Designing a nanobody against a Godonkavirus minor tail protein

The surface this nanobody covers on the Godonkavirus minor tail protein includes a cluster of aspartates, a long, largely polar loop, and a helical stretch that mixes aromatic and charged side chains.

Target sequence: MIVELNRLDVRYVDDIIEMQGPRWYQDRDGDIWQTRLVDGNVQVRMIRQTGKWYSNDTPWHAISEWLDDSARHRRYAPYVVVRSLPEDTPEWLHTNFRKTIAYLQGE

Starting nanobody: QVQLVESGGGLVQAGGSLRLSCAASGRISSDYYMGWFRQAPGKEREFVAAILLSSGSTYYADSVKGRFTISRDNAKNTVYLQMNSLKPEDTAVYYCAALRPWLGKFYDPLDYDYWGQGTQVTVSS

None of these nanobodies has been made or assayed, so all structures and outcomes are predictions. Numbering runs sequentially along each chain, not by an antibody scheme. Swaps are always in the binder, and each variant is built on and compared with the best design so far, called the reference.

The first variant is S54F/D111Q. Binder Ser54 in CDR2 grazes target Pro59, while Asp111 in CDR3 forms salt bridges with target Arg72 and Arg75 and hydrogen-bonds to Tyr76. The pair is predicted to be harmless but no improvement, so the reference stays. Phe54 rests against target Asp57, and Gln111 keeps the hydrogen bond without the salt bridges. Those bridges may be dispensable, unless other gains mask their loss.

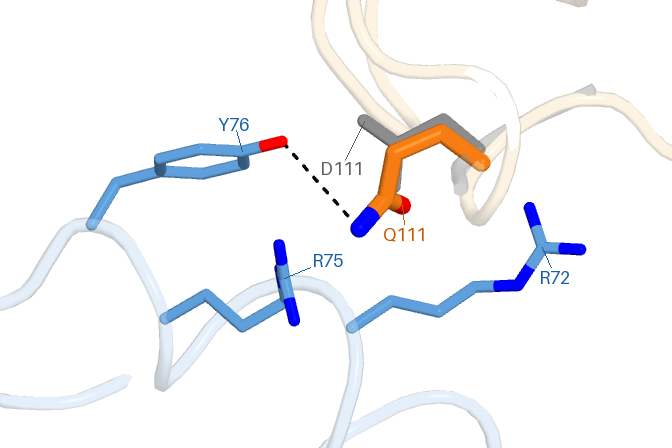
D111Q beside target Arg72, Arg75 and Tyr76, with the old side chain gray, the new one orange and target residues blue. These views use one predicted model apiece and draw its polar contacts as dashes; the text counts only contacts that most of the models share.

In S54Y/Y59W/W102P, binder Ser54 changes along with Tyr59, which lies against target Lys52 and Tyr54, and CDR3's Trp102, which covers target His61, Glu65 and Trp66. This variant ranks higher and becomes the reference. The binder's new Tyr54 meets target Asp57 and Pro59, Trp59 retains target Lys52, and Pro102 retains target His61 and Trp66. Binder Gly104 gains a backbone hydrogen bond to target Gln49. Proline may help shape CDR3, but the three contributions can't be separated.

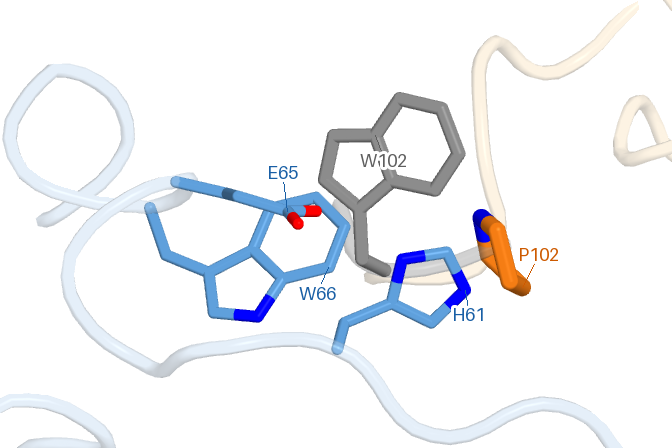
W102P with target His61, Glu65 and Trp66.

Next is D31T/K105T/D113M. Binder Asp31 in CDR1 brushes target His61. In CDR3, Lys105 forms salt bridges with target Asp27, Asp29 and Asp31, and Asp113 pairs with target Arg72. The result ranks far lower and cannot be placed reliably on the target. Taking a positive charge away from three carboxylates is the likeliest cause, although the other swaps could contribute.

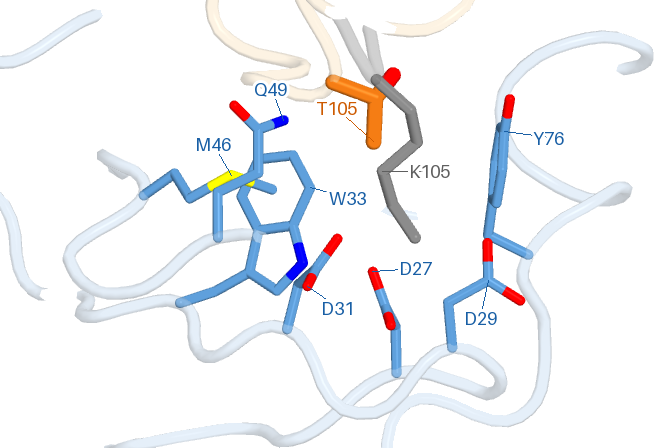
K105T with target residues including Asp27, Asp29, Asp31, Met46 and Tyr76.

W59E/K105N/L110Q replaces the tryptophan lying on target Lys52, the lysine in the aspartate cluster, and a leucine just reaching target Arg75. It is predicted to be very harmful, again leaving no trustworthy binding geometry. Asparagine is shorter than lysine and neutral, so it probably cannot satisfy the cluster, and losing the tryptophan ring may add to the cost.

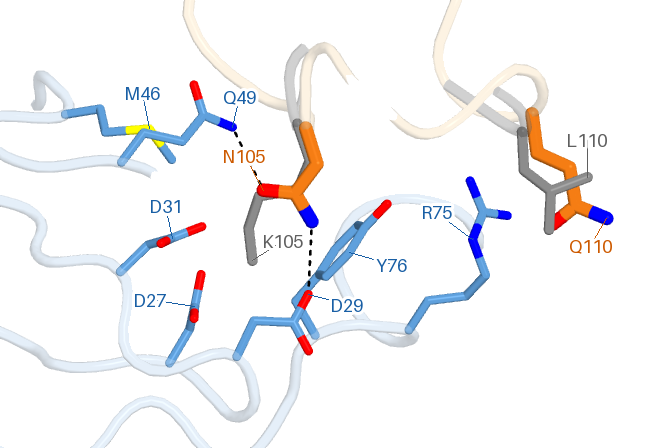
K105N and L110Q with target residues including Asp27, Asp29, Asp31 and Arg75.

In Y33K/L99I/D113E, CDR1's Tyr33 starts out hydrogen-bonded to target Tyr54, while binder Leu99 skims target Arg72 and binder Asp113 forms a salt bridge with it. The ranking hardly moves, and the reference is kept. Lys33 and Ile99 make only marginal contacts, and Glu113 makes no lasting one. Two hydrogen bonds vanish elsewhere, but so does a close approach between binder Arg100 and target Arg72. Relief of that repulsion might offset the losses.

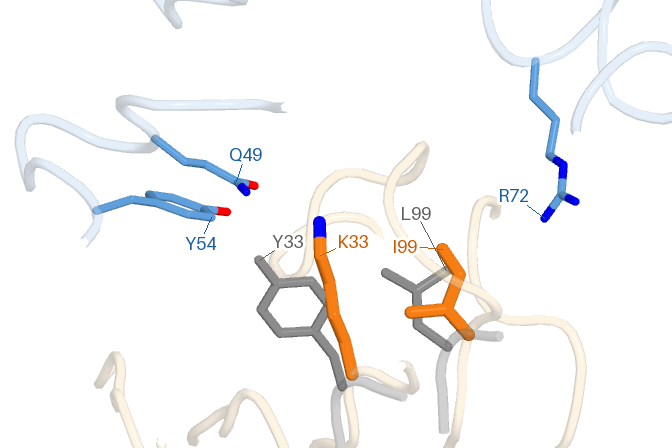
Y33K and L99I with target Gln49, Tyr54 and Arg72.

D111L acts alone on an aspartate that, in the current reference, lies against target Arg72 and Tyr76 and pairs with Arg75. The swap is predicted to be helpful and is carried forward. Leu111 sits against target Arg72, and the pose shifts: binder Pro102 reaches target Glu65, binder Leu103 reaches target Pro59, and binder Arg100 no longer crowds target Arg72. Arginine has a hydrocarbon stem and a flat face, so a nonpolar neighbour can suit it. That packing, or the adjusted pose, apparently outweighs the salt bridge.

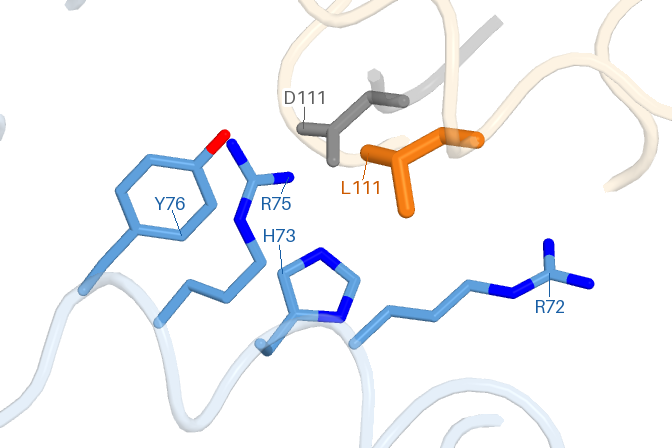
D111L with target Arg72, His73, Arg75 and Tyr76.

P102Q exchanges the proline now touching target His61, Glu65 and Trp66 for a flexible polar residue. It ranks far lower. Gln102 holds only the Trp66 contact, binder Leu103 moves from target Pro59 to Ile16 and Trp33, and binder Gly104 loses its bond to target Gln49. Because the disturbance spreads, the proline probably sets the local backbone shape as well as supplying contacts.

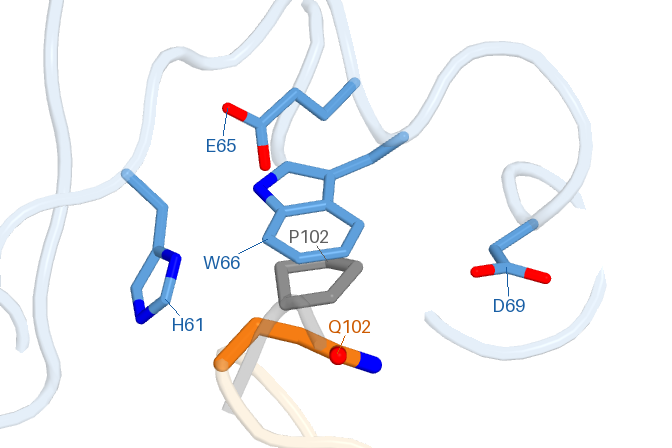
P102Q with target His61, Glu65, Trp66 and Asp69.

Before Y33F/L99R/L103P, binder Tyr33 only grazes target Tyr54, Leu99 has no consistent partner, and Leu103 leans on target Pro59. The combination ranks higher and takes over as the reference. Phe33 remains in light contact, Arg99 pairs with target Asp69, and Pro103 meets target His61. Elsewhere, binder Trp59 gains a hydrogen bond to the backbone of target Gln49, while Lys105 lets go of target Asp29. A second proline may stiffen CDR3 usefully, though it is not tested alone.

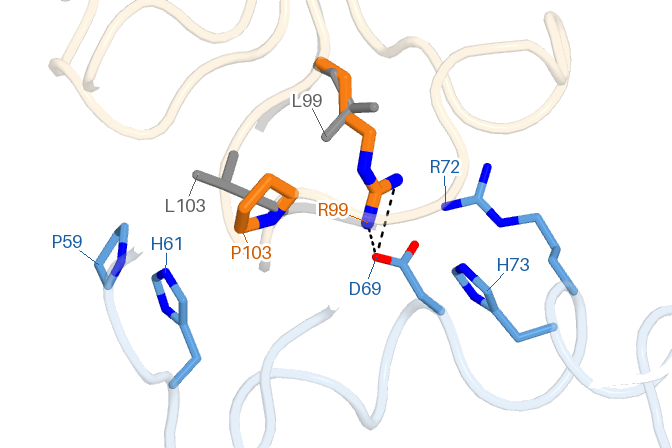
L103P and L99R with target Pro59, His61, Asp69, Arg72 and His73.

S55T/S57N changes two CDR2 serines, both faintly touching target Ser55 and the first also target Asp57. The prediction is that this helps, and both swaps are kept. Thr55 settles against target Asp57, and Asn57 hydrogen-bonds to both the backbone and side chain of target Ser55. Slightly larger polar residues seem to close a gap along this loop.

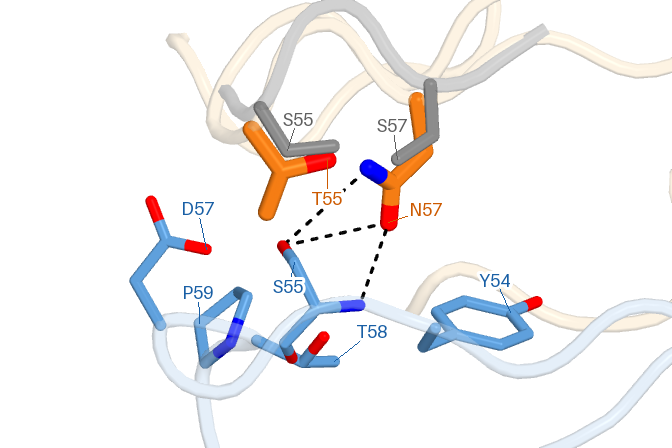
S55T and S57N with target Tyr54, Ser55, Asp57, Thr58 and Pro59.

G104Y/K105Y/F106Y puts three tyrosines into CDR3. Binder Gly104 and Phe106 both hydrogen-bond to target Gln49 through their backbones, and Lys105 between them pairs with target Asp27 and Asp31. This variant ranks far below the reference, with no dependable pose. The lost charge is again a suspect, and a bulky ring in place of glycine may also distort the loop.

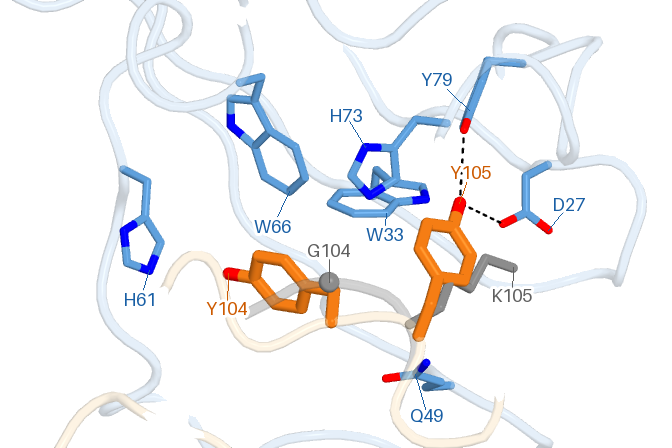
K105Y and G104Y with target residues including Asp27, Trp33, Gln49 and Trp66.

In L52H/W59K/P101D, binder Leu52 and Trp59 both start against target Tyr54, with Trp59 also contacting target Lys52 and Gln49. Binder Pro101 just reaches target His61. The set is predicted to be very harmful, and the complex is too uncertain to read contacts from. Plausibly, the polar replacements give up nonpolar packing, and Lys59 brings a like charge near target Lys52.

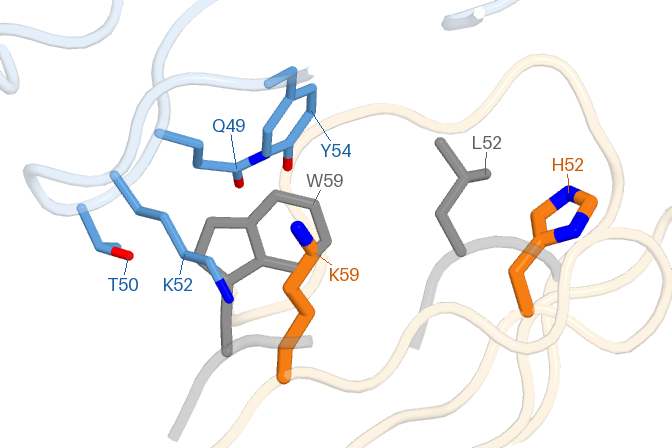
W59K and L52H with target Gln49, Thr50, Lys52 and Tyr54.

R99L restores the original leucine in place of the arginine paired with target Asp69. It ranks higher and becomes the reference. Leu99 has no persistent target contact, so the contacts don't explain the gain. The result does suggest that the earlier Y33F/L99R/L103P advanced on one or both of its other swaps, despite the appealing salt bridge.

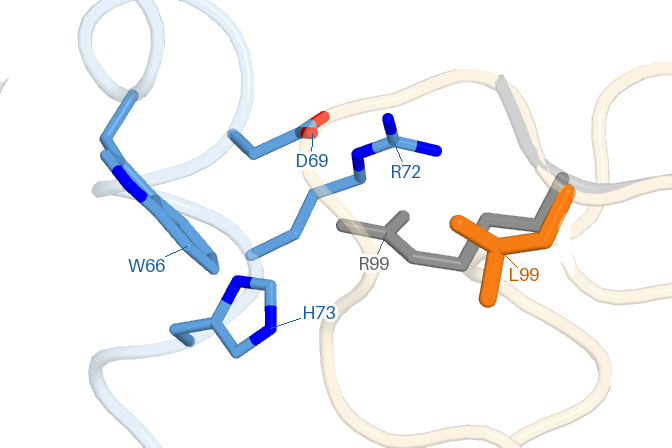
R99L with target Trp66, Asp69, Arg72 and His73.

F33Y/T55F/L111M alters three packing residues: Phe33 on target Tyr54, Thr55 on target Asp57, and Leu111 on target Arg72 and His73. The variant ranks much lower. Tyr33 hydrogen-bonds to target Tyr54, Phe55 spreads over target Asp57, Thr58 and Pro59, and Met111 adds target Tyr76. However, binder Asp31 and Asn57 each lose a hydrogen bond, and binder Leu52 leaves target Tyr54. The new side chains may be winning contacts by displacing their neighbours.

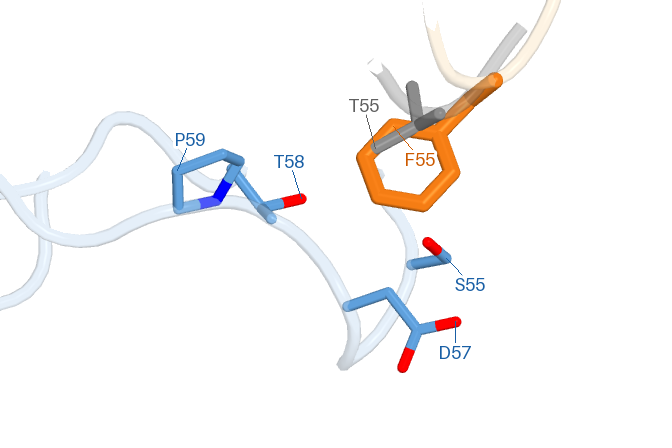
T55F with target Ser55, Asp57, Thr58 and Pro59.

F33Q replaces just the ring resting on target Tyr54. This is predicted to be strongly harmful. Gln33 finds no stable partner, binder Asp31 loses target His61, and binder Tyr107 loses target Thr50. The ring probably supports the surrounding interface in this reference. Lysine was tolerated here in an earlier combination, so that role seems to depend on the pose or the accompanying residues.

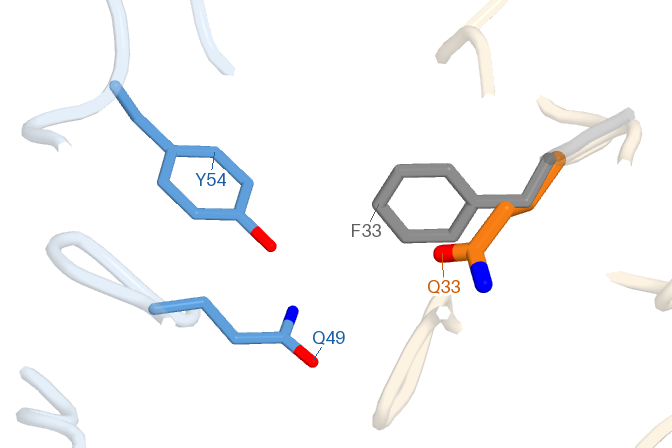
F33Q with target Gln49 and Tyr54.

In T55V/L110T/L111V, Thr55 begins against target Asp57, Leu110 against target Arg75, and Leu111 against target Arg72 and His73. The ranking drops a long way. Val55 keeps its contact, but Thr110 only skims the target's arginines, and Val111 holds target Arg72 without His73. Binder Tyr107 and Asp108 also stop packing against target Tyr76. The shorter, beta-branched residues at 110 and 111 may fit the helix poorly, though T55V could share the blame.

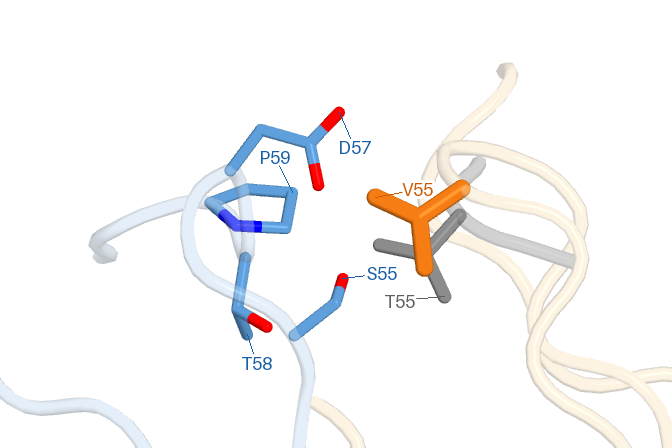
T55V with target Ser55, Asp57, Thr58 and Pro59.

D108Q neutralizes a CDR3 aspartate that forms a salt bridge with target Arg75 and a hydrogen bond with target Tyr76. It ranks lower. Gln108 still touches Tyr76 but makes neither bond, and binder Tyr107, Leu110 and Leu111 each lose a packing contact. The carboxylate likely holds this stretch against the helix.

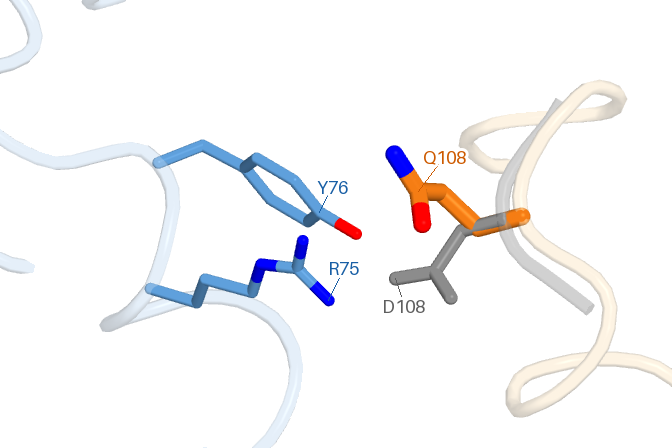
D108Q with target Arg75 and Tyr76.

The best design overall is the reference left by R99L, which carries Y33F/S54Y/S55T/S57N/Y59W/W102P/L103P/D111L. It ranks far higher than the start, and its interface is predicted with confidence.

Final nanobody: QVQLVESGGGLVQAGGSLRLSCAASGRISSDYFMGWFRQAPGKEREFVAAILLYTGNTWYADSVKGRFTISRDNAKNTVYLQMNSLKPEDTAVYYCAALRPPPGKFYDPLLYDYWGQGTQVTVSS

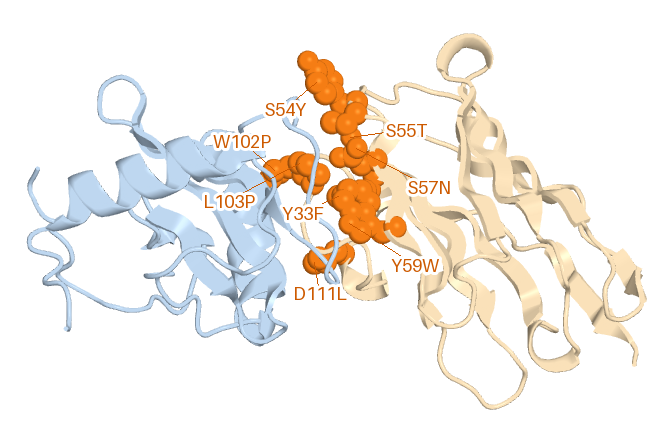
The whole final complex, with the target pale blue, the binder pale orange and side chains that differ from the start as orange spheres.

For this target, the predictions favor a CDR3 with lysine at 105, facing target Asp27 and Asp31. Every variant that replaces it loses a reliable pose, although each carries other swaps too. Around it, the backbones of binder Gly104 and Phe106 hydrogen-bond to target Gln49, and binder Tyr107 bonds to the aspartate cluster. Proline is favored at 102, against target His61, Glu65 and Trp66, with less direct support for proline at 103. Along the target helix, the preferred pattern is aspartate at binder position 108 and leucines at 110 and 111.

On the target's long loop, the predictions favor nonpolar and aromatic side chains around target Tyr54, supplied by binder Phe33, Leu52 and Trp59. The best design also places a tyrosine at 54 against target Pro59, and modest polar residues at 55 and 57. The changes to avoid are glutamine at 33, 102 or 108 and, on evidence from combined swaps only, charge at 59, bulk at 55 or 104, and shorter side chains at 110 and 111. Salt bridges need judging individually: the predictions support those from 105 and 108, but prefer leucine to the charged residues tried at 99 and 111.